# Reading a minibinder's interface with a DUF3861 protein

The starting design is an 83-residue minibinder that lays its second helix and C-terminal tail against a mostly helical target, a DUF3861 domain-containing protein from Bacteroidota.

Target: MAKRTNIYRLTLEQLELASGKTVFQKPIEIDSDNYDDIFGIIEQVNKKNPFNNLGQLVQFAVSLKMFSEIIIKNHNYPFFEKLFPVFGSFMKGLKAALVQDNHS

Starting design: SEEIIVYLSANEDFTPRDYEKILSAVRKAKAKGRIVTVRSLLLRKDPKTGEERVIFEASLEVTPEDTEDELEEIALRLLFSLD

Co-folded model of the target and the binder:
């Protein structure tokens, strides 16, 4: 039985070059499977408002989940080896930071 | 439906043992020969009262058709899930 996943479309469009020259790069579009509800995560993280900036919050959540999916699908690649325990620790700490706690 | 539950501590930093615990449960689930839910619970213990709370929960189904690589991915998804 196929496992259910979310399907996201990412589009990267270069709007302006740092040089000031004309952008000729065609936008990149990819479809990506992800088990996480990224929009739900954005809402959850926003309750803590850690960035005081919705753009940064969206960038954080989207980049975090897209990156983690690459790690998961390629966990055997040697260059992820040193990252894995640090990323695991980061994710564990993030989960704990996002939960409501009645011991205020 | 049948579940296998894994308990992890929020009071300690992540170690490879967290992954090993989940992967072991995922492999046990596959060995059942039917669809089994593996559920990870992240517990926080209050140092003042000793009370434990589930602060995060994730679950995924494991099937007899899952390959070893798919089982490893399920274990990682349980570790990295935020919802």
């Amino acid at each position: 039985m196929a496992k259910r996943t979310n399907i996201y479309r990412l589009t990267l469009e270069q709007l302006e070059l740092a040089s000031g020259k004309t952008v000729f790069q065609k936008p990149i579009e990819i479809d990506s499977d992800n088990y996480d509800d990224i929009f739900g995560i954005i809402e959850q993280v926003n309750k803590k408002n850690p960035f005081n900036n919705l753009g940064q919050l969206v960038q954080f959540a989207v980049s975090l989940k897209m990156f983690s999916e690459i790690i998961i699908k390629n966990h055997n690649y040697p260059f992820f080896e040193k990252l894995f325990p640090v990323f695991g620790s980061f994710m564990k700490g993030l989960k704990a930071a996002l939960v409501q706690d009645n011991h205020s | 439906s049948e579940e296998i539950i894994v308990y992890l501590s929020a009071n300690e930093d992540f170690t490879p043992r967290d992954y090993e615990k989940i992967l072991s449960a995922v492999r046990k689930a596959k060995a059942k020969g039917r669809i089994v839910t593996v559920r990870s619970l992240l517990l926080r213990k209050d140092p003042k009262t000793g009370e434990e709370r589930v602060i995060f929960e994730a679950s995924l189904e494991v099937t007899p058709e899952d390959t070893e690589d798919e089982l490893e991915e399920i274990a990682l998804r349980l570790l990295f899930s935020l919802d």

Binder L76, F80 and L82 cover a hydrophobic surface that includes target I41, I72, F84, M91 and L94, while binder F14 rests on target F84, P85, G88 and S89. Binder D18, D66 and R77 form salt bridges with target K92, K3 and E69, respectively.

All structures and outcomes here are computed, and none has been tested experimentally. Each mutant carries edits to the binder and is compared with the working design, the best so far.

## The tail and the loop after strand 1

Say whether E12L+L82I hurts or helps binding.

Prediction: Neither. Binder residue 12 hydrogen-bonds to target K92 through its backbone, which leucine can do too. In the tail, I82 keeps target I41 and L94 and trades M91 for K65 and K95. The starting design remains the working design.

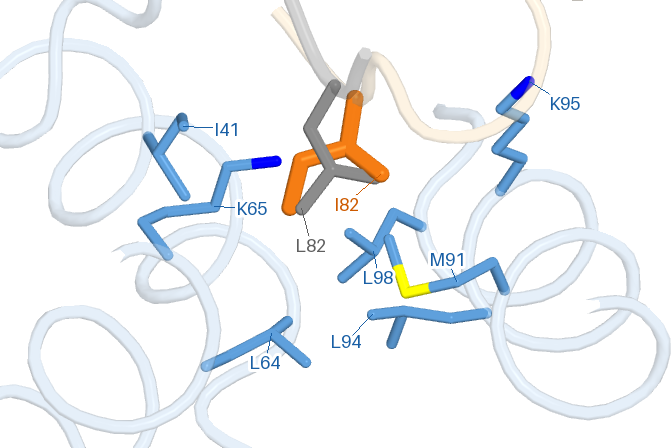
L82I near target I41, M91 and L94, with the old side chain gray, the new one orange and target residues blue. The close-ups each come from a single predicted structure, whose polar contacts are dashed; some don't hold up in repeat predictions, and the text doesn't count them.

Would A10L+L82I disrupt binding?

Prediction: No, binding looks undisturbed. Binder A10 only grazes target K92, whereas leucine reaches both K92 and A96. I82 again holds target I41 and L94, while binder R44 loses its hydrogen bond to target A96. Gains and losses may cancel.

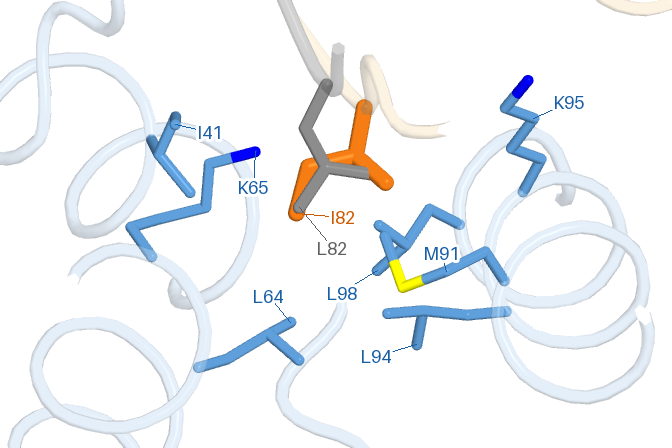
L82I among target I41, K65, L94 and L98.

Does F14L+L79R+S81E+L82A make this a better binder?

Prediction: No, a far worse one. The mutant has no reliable placement, so its contacts cannot be read. Shrinking binder F14 and L82 plausibly strips hydrophobic cover from two patches, but the charges added at 79 and 81 could also matter.

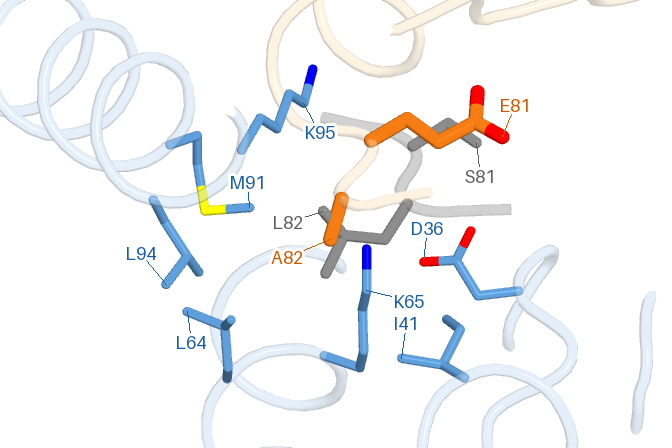
L82A and S81E with target I41, K65, M91 and K95.

## Strand 3, helix 2 and their neighbors

Consider E12L+R53E+T63N+E72R. Does it raise, lower or preserve binding?

Prediction: Preserves it. Binder R72 still lies against target H75, though without glutamate's hydrogen bond. Binder L12 keeps its backbone bond, and positions 53 and 63 hardly meet the target before or after. These sites appear forgiving.

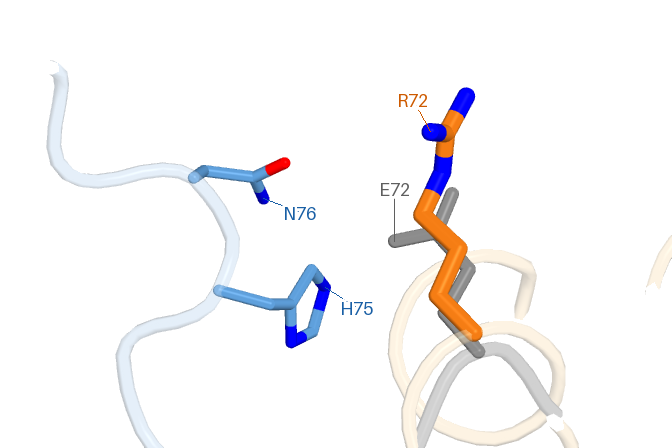
E72R beside target H75 and N76.

Say whether R53K+L82I helps or hurts binding.

Prediction: Neither. Lysine gives up only binder R53's faint contact with target N102. I82 once more sits against target I41 and L94, suggesting that either branched hydrophobic side chain suits this spot.

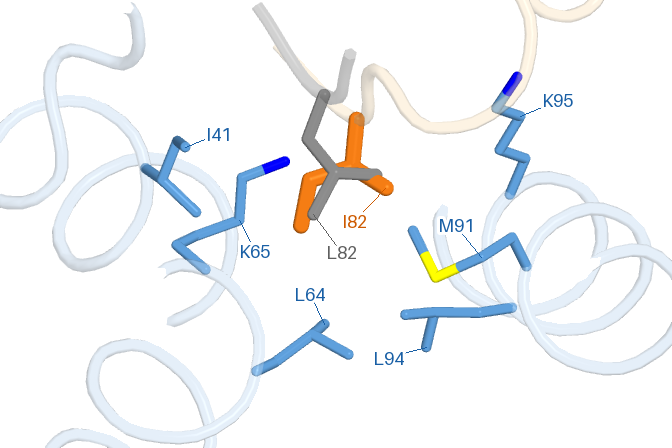
L82I with target I41, K65, L94 and K95.

Would R44E+E61F+F80Y+L82R disrupt binding?

Prediction: Yes, binding is weakened. Binder Y80 gains a hydrogen bond to the backbone of target F84 but loses K65 and M91. Binder R82 keeps only target I41. Binder residue 44 shifts its hydrogen bond from target A96 to Q100, and F61 leans on target K3 without the former backbone bond. Polar groups on the hydrophobic surface are a likely cost, though no edit is isolated.

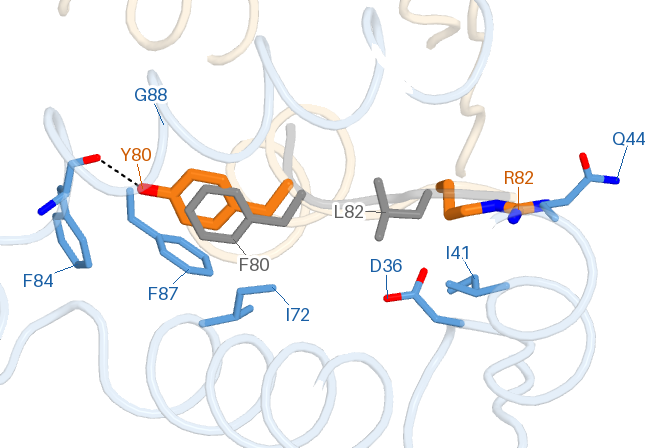
F80Y and L82R near target I41, I72, F84 and F87.

Does D66Y make this a better binder?

Prediction: No, it's about the same. Tyrosine gives up the salt bridge and only brushes target K3, while binder D69 gains a hydrogen bond to target N76. The bridge seems dispensable.

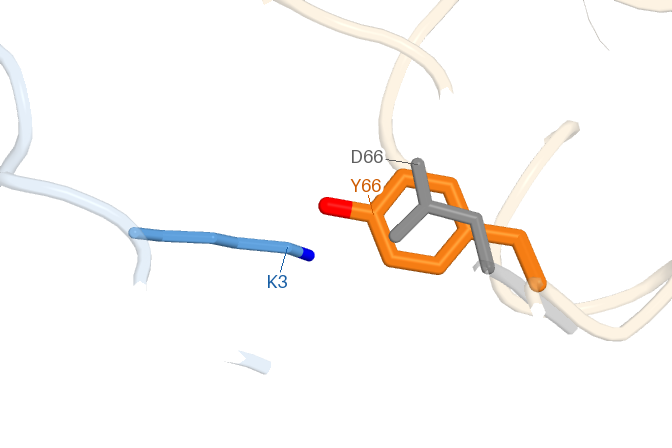
D66Y beside target K3.

Consider E12F+F14R+E72D+R77M. Is binding raised, lowered or preserved?

Prediction: Lowered sharply. The mutant's position on the target is uncertain. F14R puts a charge where a ring met target F84 and P85, and R77M removes the partner of target E69. Either could contribute, as could the other edits.

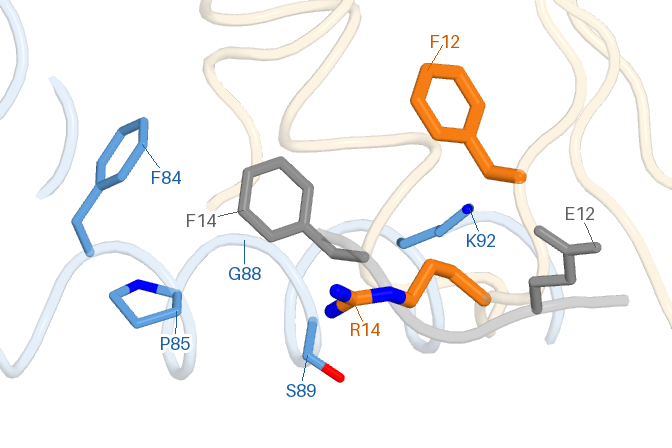
F14R and E12F, laid onto the earlier design's pose, with target F84, P85 and K92.

## The C-terminal residue

Say whether I55V+D83F hurts or helps binding.

Prediction: Neither. Binder D83 sits unfavorably close to the acidic target D36 and D37, though it hydrogen-bonds to the D37 backbone. Phenylalanine gives up both the repulsion and the bond, settling on target I41 and Q44. The shorter binder V55 loosens contact with target A96 and V99, perhaps offsetting any benefit.

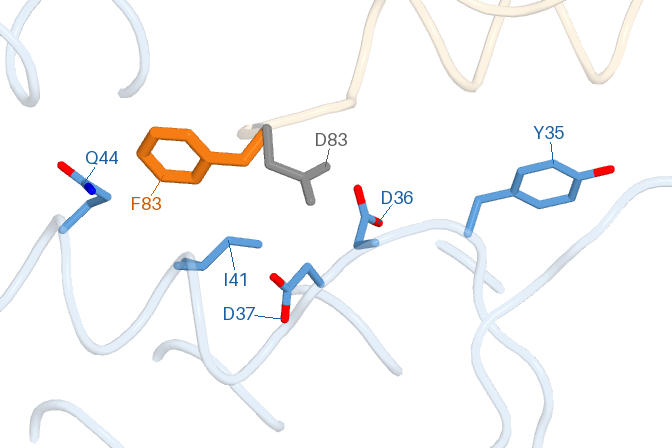
D83F with target D36, D37, I41 and Q44.

Would S81A+D83Q disrupt binding?

Prediction: No, it enhances binding. Binder Q83 keeps the hydrogen bond to target D37 and adds contact with I41. Binder residue 81 loses its backbone bond to target K95, but binder L78 gains one. Shedding a negative charge while staying polar is a plausible explanation, though S81A may share the credit. This mutant becomes the working design.

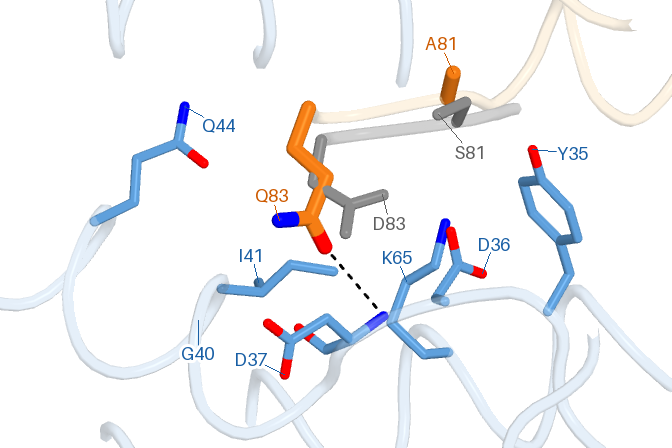
D83Q and S81A near target D36, D37, I41 and K65.

## The start of helix 1 and the face of helix 2

Does T15V make this a better binder?

Prediction: No, it's much the same. Binder T15 has no lasting contact, whereas valine settles on target G88 and S89 and binder P16 meets target P85. Binder F14 loses those same three residues, so the patch seems merely to change hands. The edit is not kept.

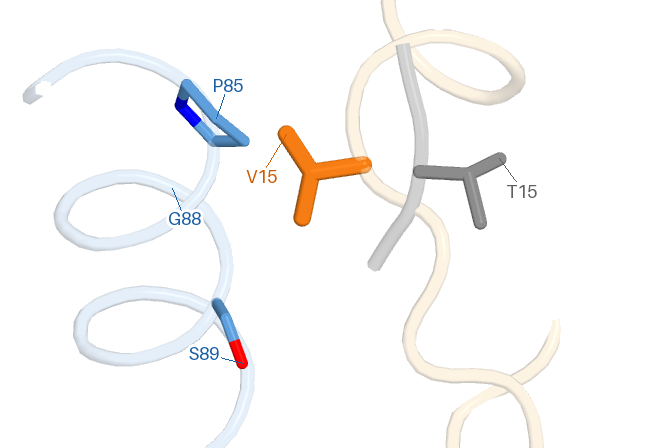
T15V beside target P85, G88 and S89.

Consider S9R+R77Y. Does it raise, lower or preserve binding?

Prediction: Lowers it. Binder Y77 touches target Y35 and D36 but loses I72 and the salt bridge to E69, a likely cost. Binder R9 keeps the backbone bond to target K92, although its positive charge near that lysine might also be unwelcome.

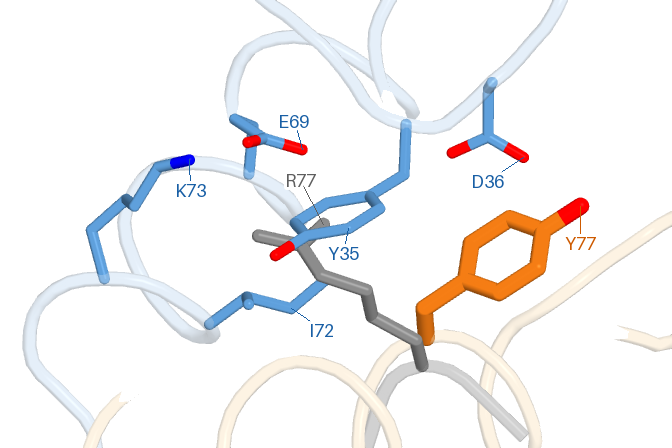
R77Y with target Y35, D36, E69 and I72.

Say whether F14W+I55V+E72K+A81M helps or hurts binding.

Prediction: Hurts. Binder W14 touches the same target residues as phenylalanine. Binder V55 retreats from target A96, K72 loses the hydrogen bond to target H75, and M81 makes only glancing contacts. Similar losses at 55 and 72 were tolerated earlier, so the contacts offer no clear cause.

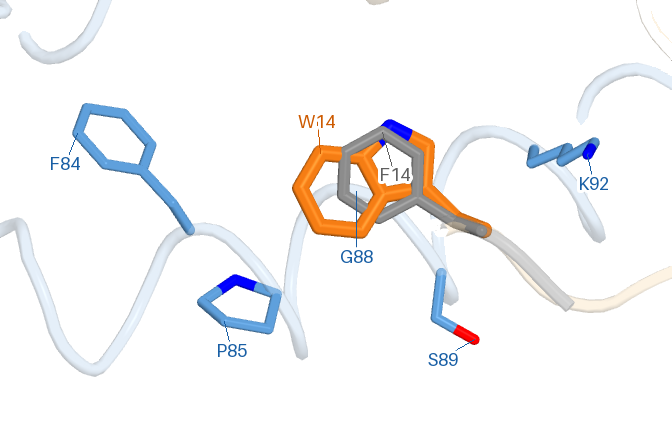
F14W against target F84, P85, G88, S89 and K92.

Would E73Q disrupt binding?

Prediction: No, it enhances binding. Both side chains rest on target I72, and a salt bridge appears elsewhere, between binder R44 and target D101. The local contacts do not explain the gain, but a neutral amide may be easier to place against isoleucine than a carboxylate. E73Q joins the working design.

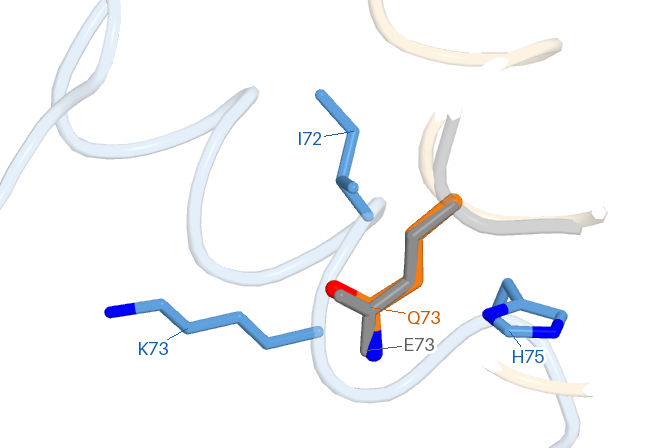
E73Q near target I72, K73 and H75.

Does F14M+L42I make this a better binder?

Prediction: No, a worse one. Binder I42 touches target K95 just as leucine does. Binder M14 keeps target P85, G88 and S89 but loses F84 and K92, and binder Y19 and L76 also lose target F84. The phenyl ring may help organize this cluster, although L42I cannot be excluded.

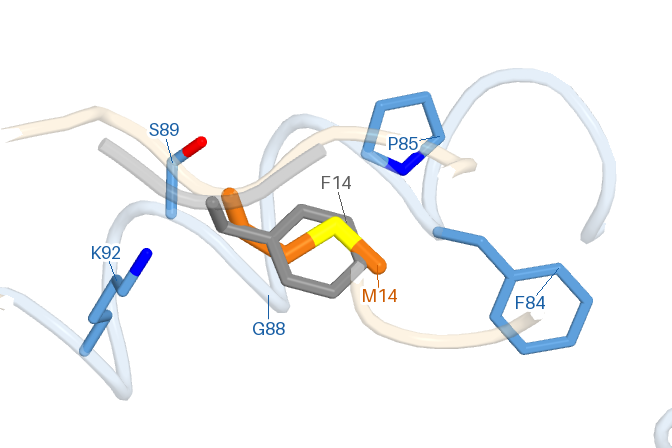
F14M with target F84, P85, G88, S89 and K92.

Consider A10L+E12D+T15V+L76Y. Is binding raised, lowered or preserved?

Prediction: Raised. Binder L10 reaches target K92 and A96, D12 keeps the backbone bond to K92, and V15 takes over target P85 and G88 from binder F14. Binder Y76 meets target I72, H75 and F84, as leucine does, and its ring may suit those aromatic neighbors. A10L and T15V brought no gain in earlier mutants, which points toward L76Y, E12D or the combination. All four enter the working design.

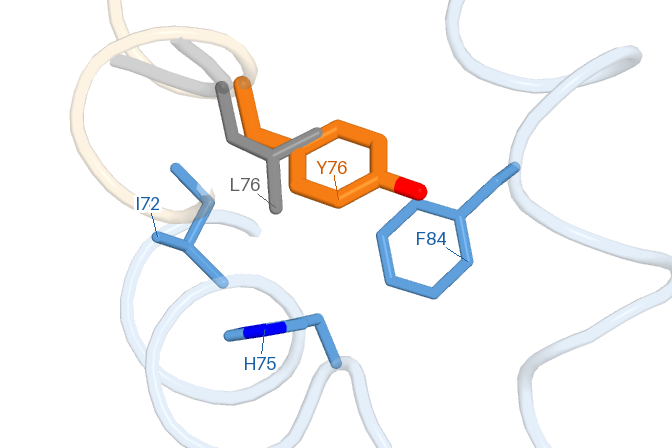
L76Y against target I72, H75 and F84.

## Around target K92 and K95

Say whether D18Q+R44A+Q73E+Q83F hurts or helps binding.

Prediction: Hurts, badly. Binder Q18 loses the salt bridge to target K92, and A44 gives up faint contacts with target A96 and V99. Binder F83 leaves target I41 for Q44 and L98, while Q73E, still against target I72, reverses a favorable edit. Phenylalanine at 83 was tolerated before, so the lost bridge and restored charge are likelier suspects.

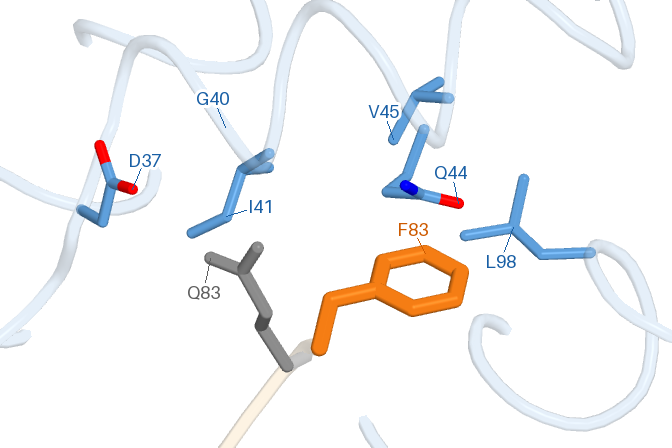
Q83F near target I41, Q44 and L98.

Would S9D+L78D disrupt binding?

Prediction: No, binding looks undisturbed. Binder D9 keeps the backbone bond to target K92, and residue 78 goes from grazing target K95 to bonding with it through the backbone. Neither aspartate forms a salt bridge, which may be why nothing is gained. The working design stands.

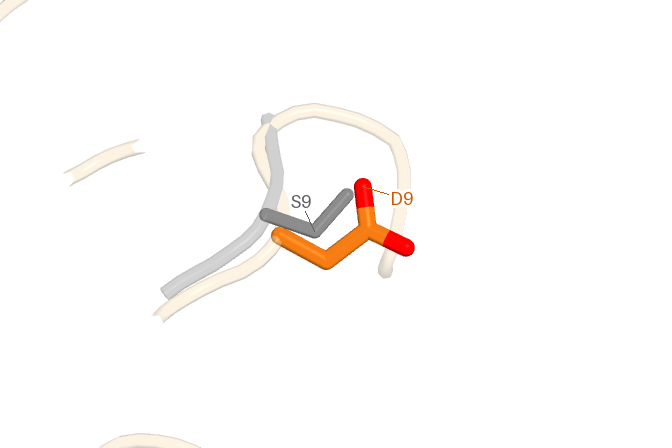
S9D, with no target residue close enough to be drawn.

## What this target wants

The best design carries A10L+E12D+T15V+E73Q+L76Y+S81A+D83Q. It is predicted to bind far better than the starting design, with a confidently modelled interface.

Final design: SEEIIVYLSLNDDFVPRDYEKILSAVRKAKAKGRIVTVRSLLLRKDPKTGEERVIFEASLEVTPEDTEDELEQIAYRLLFALQ

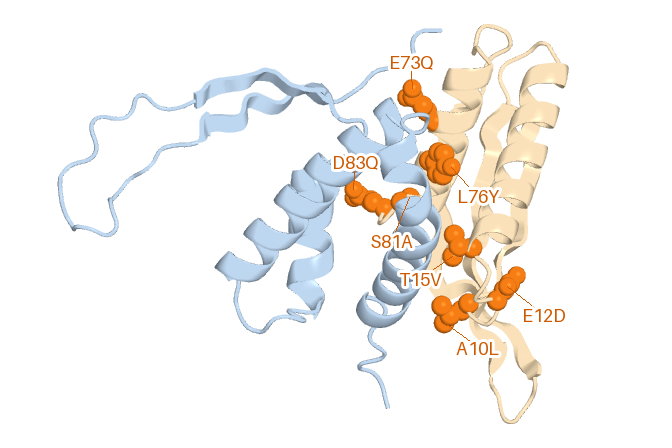
The final complex, with the target pale blue, the binder pale orange and side chains that differ from the start as orange spheres.

The predictions favor a hydrophobic center: tyrosine at binder 76 and phenylalanine at 80 against target I72 and F84, with leucine or isoleucine at 82 against target I41 and L94. Alongside it, the best design uses binder L10 and V15 to cover the target helix from P85 to A96. They also favor keeping binder F14, since every mutant replacing it fares worse, though always with other edits present.

At the edges, the predictions favor binder R77 paired with target E69, binder D18 paired with target K92, and neutral glutamines at binder 73 and 83. Only the preference at 73 rests on a single edit. Binder positions 12, 53, 63 and 66 appear tolerant.

The changes to avoid, on these predictions, are a small or charged residue at binder 82, a hydroxyl at 80, loss of the bridges from 18 and 77, and acidic side chains facing target I72 or the target's D36 and D37.